# Substitutions in a minibinder against a Rhizobiaceae DUF982 protein

The target is a DUF982 domain-containing protein from Rhizobiaceae.

Target sequence: MNMMITTSDVRWLSPVRVRIGYGFPETIRGPREALAYLDFRWPAIHGHFYRQAKEACLGALSDSRQTQIARDCFVEACVEARMLDEHSA

Starting binder: SKKERREFNEAIAKLIKRAEEKLGFEKMPDGSWRLSEDITIYYLKGGILLFILGDKVITVNFIGVSAKKVEELIEKVVRVFRKAIEEWRASQ

Folding the sequences together gives this model.
Amino acid sequence: MNMMITTSDVRWLSPVRVRIGYGFPETIRGPREALAYLDFRWPAIHGHFYRQAKEACLGALSDSRQTQIARDCFVEACVEARMLDEHSA
Amino acid sequence: SKKERREFNEAIAKLIKRAEEKLGFEKMPDGSWRLSEDITIYYLKGGILLFILGDKVITVNFIGVSAKKVEELIEKVVRVFRKAIEEWRASQ
């Protein structure tokens, strides 16, 4: 019945480290940062895991119970794009 | 019901169109509405608007809200978005 307006910033307990080519690794600390990376720093070709990661990160921003799923999906998208730093698990 | 879902979706569409008209959001190919790199609206099925401003996320949750009530709240939500944008710009 009632509209709810809330403000939040969801973070991962274990951040994800990403690297584009031979650049310096960057640390992504949660779904909001991951979504920004997917929108503005991602390669132009978007595969299945890219789309899945966008959906999952959006879900986690609206429902913190989905935070771990979003991390898993983002890691898969990074693997797909060959952007996962070797020290990320 | 299908009718209630259709009316709800139409009410949400009216809200978003109002945000486009009053605040200048543009529809993007990915289905989001963008004002700048830092300011974006996402609509999640079921009735959730995510309003992202830099490092802040404002969630407007319409789940379980009737279409009539959504329509009544359009101007209030747009005012919330406008105020948030003004505050963000002032903090730059």
């Amino acid at each position: 019945m009632n509209m709810m307006i809330t403000t939040s910033d969801v973070r991962w307990l274990s951040p994800v480290r990403v690297r584009i080519g031979y650049g310096f690794p960057e640390t992504i600390r949660g779904p909001r940062e991951a979504l920004a990376y997917l929108d503005f720093r991602w390669p132009a070709i978007h595969g299945h895991f890219y789309r899945q990661a966008k959906e999952a990160c959006l879900g986690a921003l609206s429902d913190s119970r989905q935070t771990q799923i979003a991390r898993d999906c983002f890691v898969e998208a990074c693997v797909e794009a060959r952007m996962l730093d070797e020290h990320s698990a | 019901s299908k009718k209630e879902r259709r009316e709800f979706n139409e009410a949400i569409a009216k809200l978003i169109k109002r945000a486009e008209e009053k605040l200048g959001f543009e529809k993007m190919p990915d289905g989001s509405w963008r004002l700048s790199e830092d300011i974006t609206i996402y609509y999640l099925k079921g009735g959730i608007l995510l309003f992202i401003l830099g490092d802040k996320v404002i969630t407007v949750n319409f789940i379980g809200v009737s279409a009539k009530k959504v329509e009544e709240l359009i101007e209030k939500v747009v005012r919330v978005f406008r105020k948030a944008i003004e505050e963000w710009r002032a903090s730059q």

Every structure and binding effect described here comes from prediction, not measurement.

## The binder's sheet and nearby loops

With G54L, T59S and G64K together, binding is predicted to be strongly disfavored. In the starting baseline, the backbones of binder G54 and T59 hydrogen-bond to target R32 and T6 respectively, while G64 has no steady contact. The mutant has no reliable pose to inspect. Replacing two loop glycines and a strand-friendly threonine could disturb the fold, but no single substitution can be blamed.

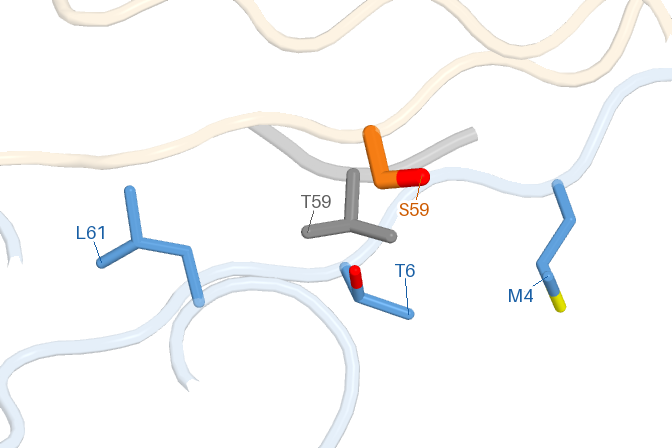
T59S near target M4, T6 and L61, with the old side chain gray, the new one orange and target residues blue. Only one of the repeated predictions is pictured each time, with dashes for its possible hydrogen bonds; the text counts only contacts that most of the models share.

Per the model, L50M with N61K moves binding downward. Binder L50 rests against target L58, L61 and S62, and N61 pairs backbone to backbone with target M4. This mutant cannot be placed confidently either, so the cause stays open.

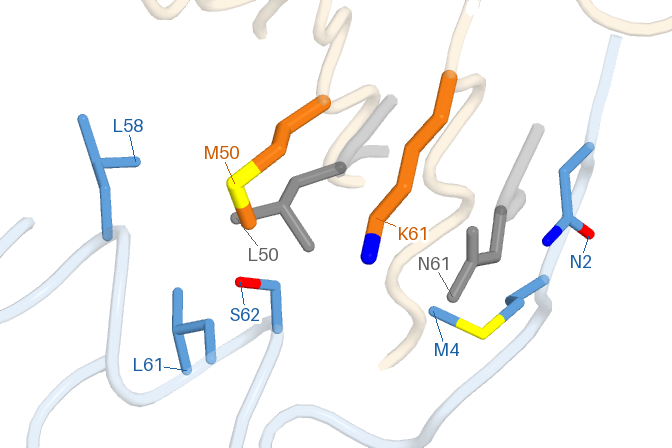
L50M and N61K with target N2, M4, L58, L61 and S62.

For D30N plus D55E, the computed effect on binding is favorable. Binder D30 forms a salt bridge with target K54 but sits near the like-charged target D39. Neutral N30 lies against D39, hydrogen-bonds to its backbone, and uses its own backbone to bond to K54. The longer E55 settles against target R32, as does binder I52, although binder R34 loses its salt bridge to D39. Relief of charge repulsion is a plausible contributor, and both substitutions enter the baseline.

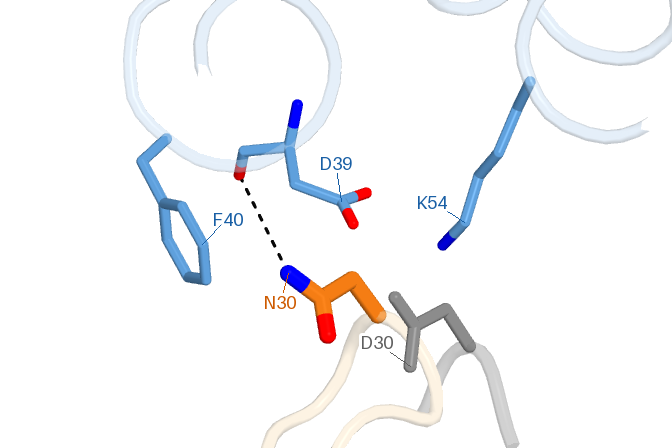
D30N with target D39, F40 and K54.

The L73M mutant's predicted affinity decreases. From the binder's second helix, L73 reaches target M1 and M3, whereas methionine keeps only M3. That lost contact may matter here, though it need not be essential in every background.

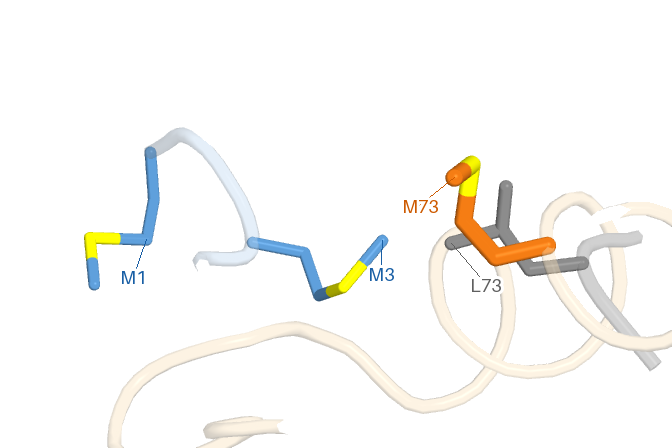
L73M with target M1 and M3.

The V57T binder is expected to grip the target less tightly. Threonine preserves the backbone pairing with target S8 but loses valine's contact with target R32, and binder E55 ends up near the like-charged target D9. The two side chains are similar in shape, so the site probably prefers a methyl to a hydroxyl.

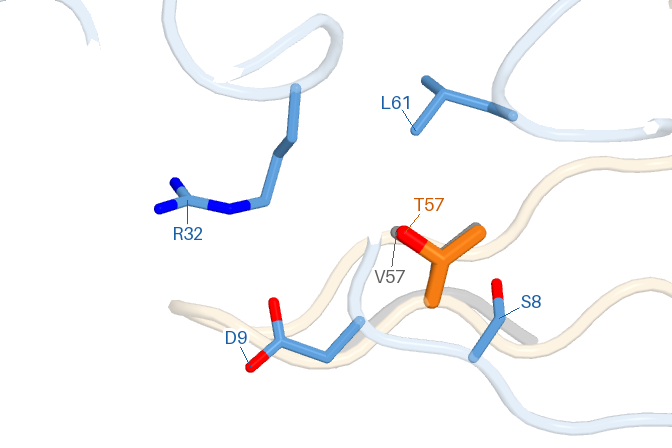
V57T with target S8, D9, R32 and L61.

Under R34E, V60A and G64Q, the modelled interaction is heavily disfavored, and no dependable pose emerges. In the baseline, binder R34 lies against target F40, V60 against target M3 and I5, and G64 makes no lasting contact. Alanine would shrink a hydrophobic contact and glutamate would add acid near target D39, so either could contribute.

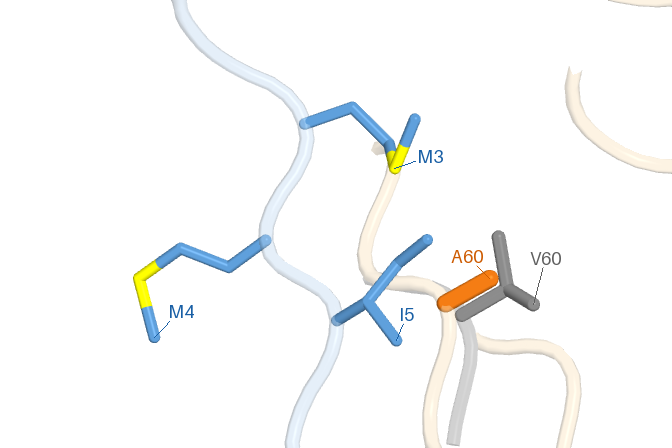
V60A with target M3, M4 and I5.

## Around target D39 and F40, and the N-terminal segment

Relative to the baseline, N30Y shifts predicted binding down. Tyrosine finds target H46 but gives up asparagine's hydrogen bonds with target D39 and K54. A small polar group seems to suit this loop better than a ring.

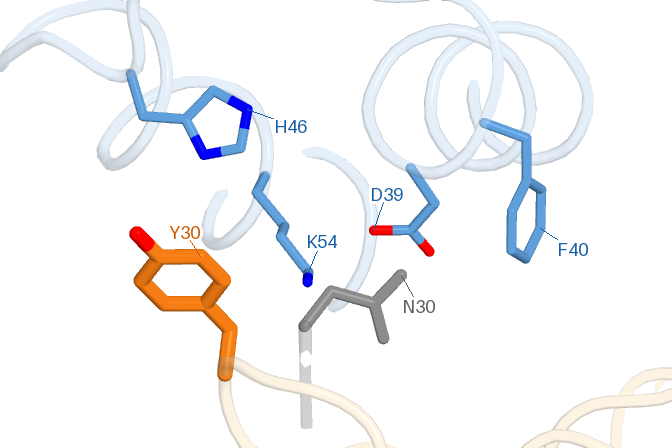
N30Y with target D39, F40, H46 and K54.

R34M comes out as unfavorable for binding in the model. Methionine still meets target F40, as arginine does, but binder Y42 loses its packing against target D39 and binder E55 approaches target D9. The cost may lie in those indirect shifts, since the local contact does not explain it.

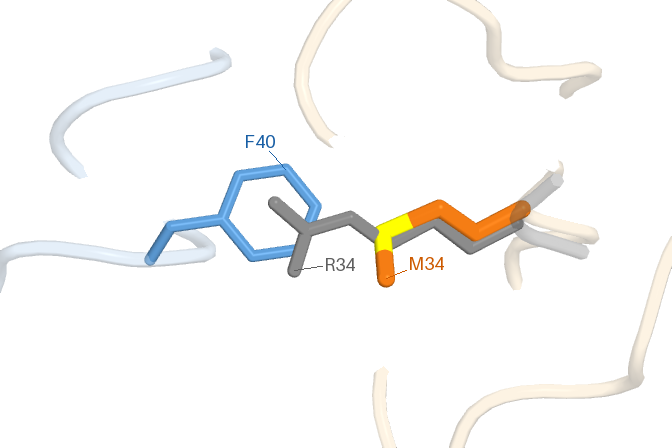
R34M with target F40.

With G54P, I63E and L73E, computed affinity increases. Proline keeps the backbone hydrogen bond to target R32 and may stiffen the loop. E63 grazes target M1, where isoleucine had no steady contact. E73 retains target M3 and lets go of M1, which binder V65 picks up. Meanwhile, binder N30 loses its bond to target K54, and E55 eases off R32. These mixed changes single out no cause, and all three substitutions carry forward.

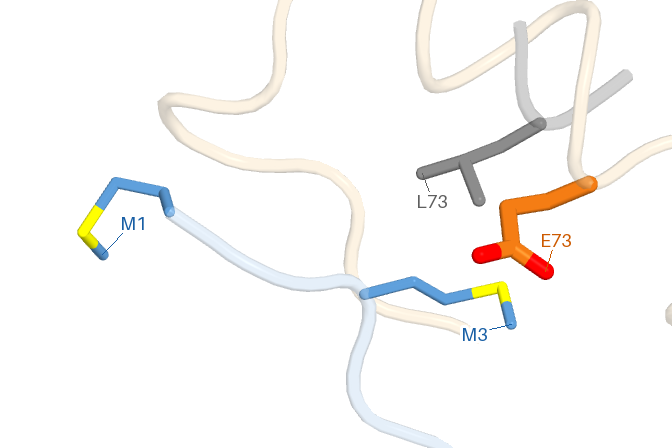
L73E with target M1 and M3.

The mutant combining N30Q, L50M and L53I is predicted to hold the target far more loosely. Binder positions 30 and 53 only brush the target before and after, and M50 adds target L58 to leucine's contact with L61. However, binder Y42 loses target L35, and P54 loses its hydrogen bond to target R32. An added contact apparently cannot offset disruption elsewhere.

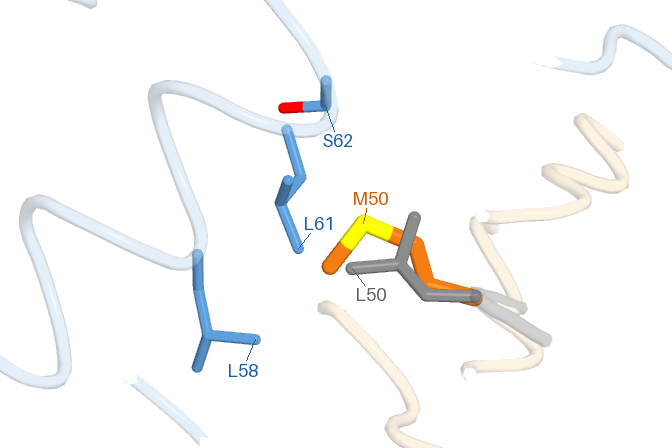
L50M with target L58, L61 and S62.

Under I58A, the interaction is expected to be disfavored. Binder I58 only skims target I5, T6 and T7, and alanine no longer reaches I5. Binder V65 and V77 also lose target N2 and M3 respectively, although N30 regains its bond to target K54. Isoleucine probably supports the surrounding structure that holds the target's N-terminal segment.

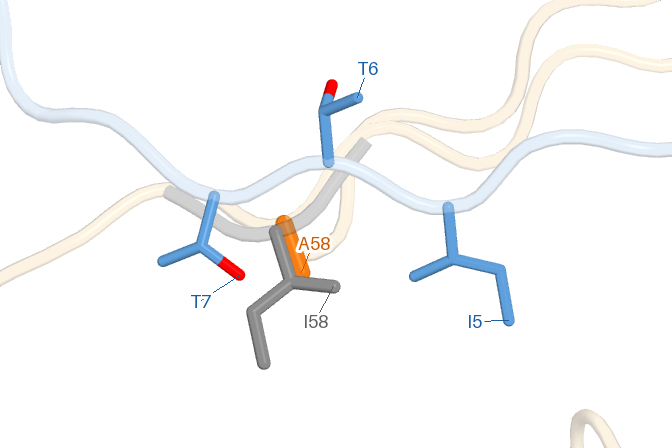
I58A with target I5, T6 and T7.

Per the model, Y42W leaves binding about level. Both rings contact target L35 and L58. Tryptophan gives up tyrosine's packing and hydrogen bond with target D39 but gains target K54, while binder I52 reaches target L61. The trade looks even, and Y42 stays.

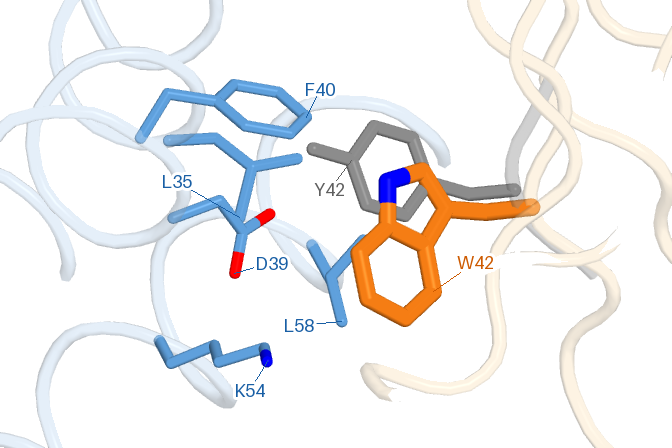
Y42W with target L35, D39, F40, K54 and L58.

The predicted effect of R34N on binding is favorable. Asparagine makes much less contact with target F40 than arginine does, but binder E37 now lies against that ring. Binder Y42 gains a hydrogen bond to target K54, and I52 meets target L61. Removing a long, flexible side chain may let the neighbors settle, and N34 joins the baseline.

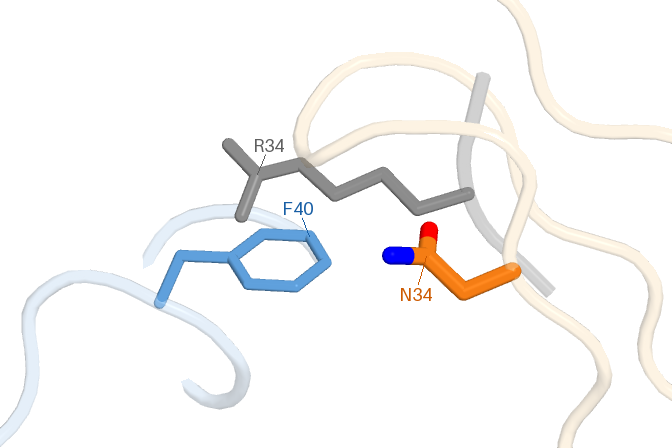
R34N with target F40.

## The binder's loops, edge strand and second strand

With E55N and E73N, modelled affinity is roughly maintained. Binder position 55 stays in faint contact with target D9 and R32, and position 73 still meets target M3. Neither negative charge appears essential, but the baseline keeps both.

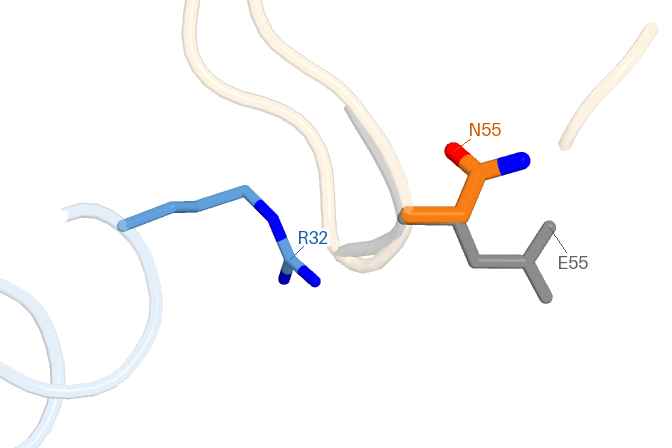
E55N with target R32.

The N30L, N34W and L53Y mutant is expected to grip much less tightly. The original residues make only glancing contacts: N30 with target D39 and K54, N34 with target F40, and L53 with target R32. All three replacements are bulkier and might crowd the interface, but the pose is too uncertain to tell.

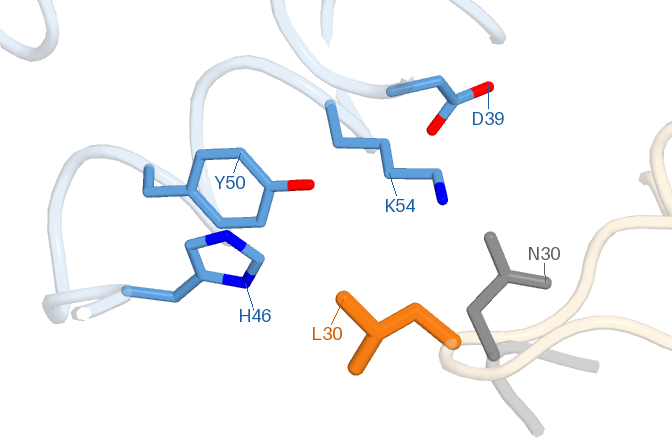
N30L with target D39, H46, Y50 and K54.

Under E55G and E63H, the predicted interaction is essentially unaffected. Binder position 55 still skims target D9 and R32, and position 63 skims target M1, although binder P54 loses its hydrogen bond to R32. Both side chains look peripheral, and the baseline is unchanged.

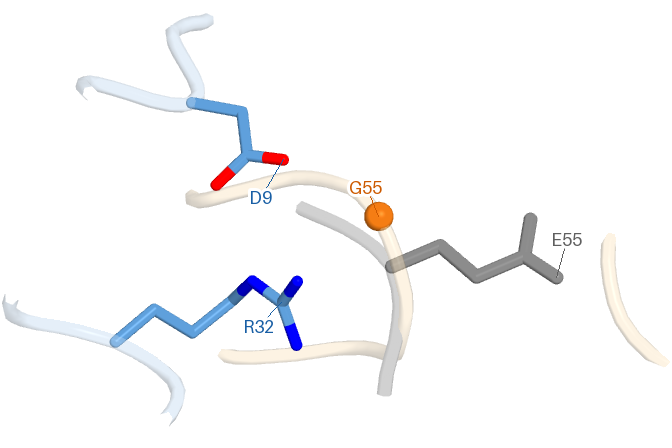
E55G with target D9 and R32.

With N30R, I52P and N61F, computed binding falls sharply and no trustworthy pose remains. In the baseline, binder N30 lightly touches target D39 and K54, I52 sits against target R32 and L61, and N61 pairs with target M4. Proline lacks the backbone NH used in sheet hydrogen bonding, making I52P a reasonable but unproven suspect.

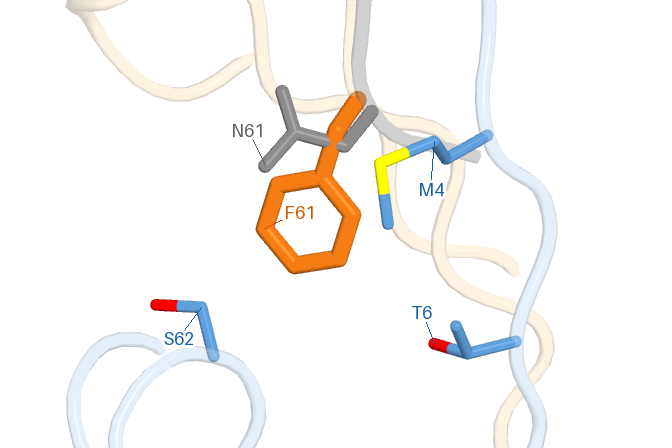
N61F with target M4, T6 and S62.

For N61F with F62W, the modelled effect on binding is unfavorable. F61 keeps the backbone pairing with target M4 and adds side-chain contact, while W62 meets target M3 as phenylalanine did. Binder E63 gains a backbone bond to target N2, but V65 loses both M1 and N2. The added bulk may reposition the target's N-terminus at a net cost.

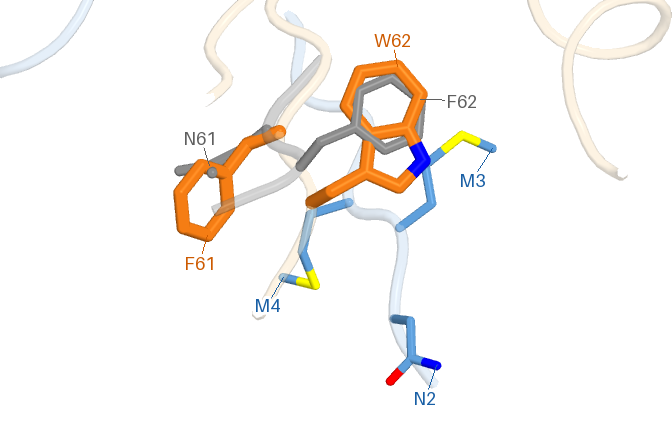
N61F and F62W with target N2, M3 and M4.

The N34Y mutant's predicted affinity increases. Where asparagine hardly reaches target F40, tyrosine sits against it. Binder T40 joins that contact, and N30 recovers its backbone bond to target K54. A ring may complement F40 better than flexible arginine or methionine, although asparagine's earlier gain suggests that the fit of the neighbors matters too. Y34 is kept.

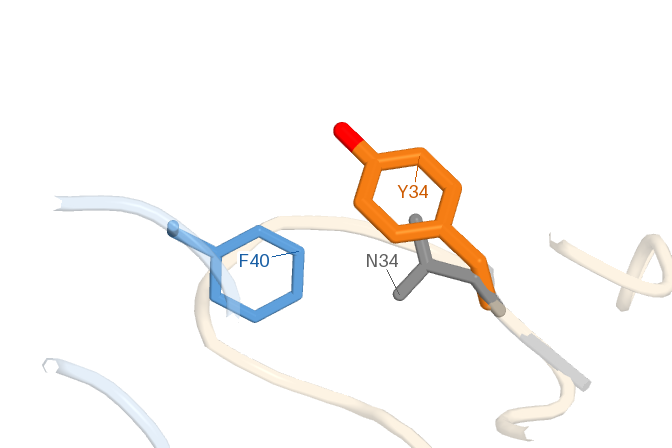
N34Y with target F40.

## The whole interface

This last mutant is the best design overall, carrying D30N, R34Y, G54P, D55E, I63E and L73E relative to the start. It is predicted to bind far better, with a confidently modelled interface.

Final binder: SKKERREFNEAIAKLIKRAEEKLGFEKMPNGSWYLSEDITIYYLKGGILLFILPEKVITVNFEGVSAKKVEEEIEKVVRVFRKAIEEWRASQ

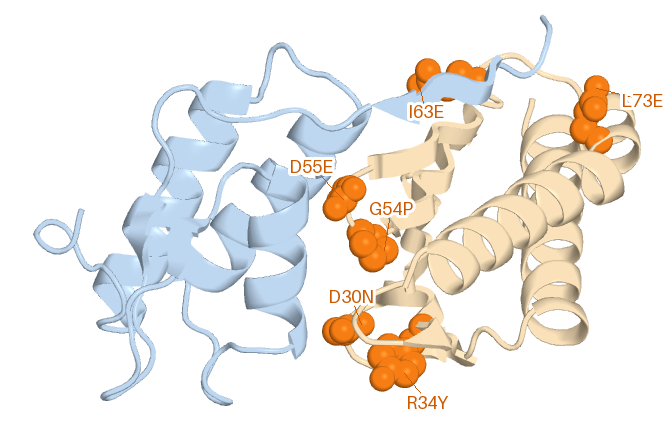
The final complex, with the target pale blue, the binder pale orange and side chains that differ from the start as orange spheres.

The predictions favor an edge strand in which binder V57, T59 and N61 pair with the backbones of target S8, T6 and M4. Position 57 does better with valine than threonine, and position 58 with isoleucine than alanine. Binder V60, F62, V65, E73, K76 and V77 gather around the target's N-terminal residues, chiefly M3.

Against the target's helices, the favored designs keep hydrophobic side chains at binder positions 44, 48, 50 and 52, covering target L58, L61 and S62. They have an aromatic at 42, where tyrosine also hydrogen-bonds to target D39 and K54, a tyrosine at 34 against target F40, and a small neutral amide at 30. Binder positions 55 and 63 appear tolerant.

The predictions argue against larger residues at binder position 30, methionine at 34 or 73, and the pair of larger rings at 61 and 62. An acid beside target D39, proline within the sheet, methionine at 50 and a smaller residue at 60 also warrant caution, though that evidence comes only from combined substitutions.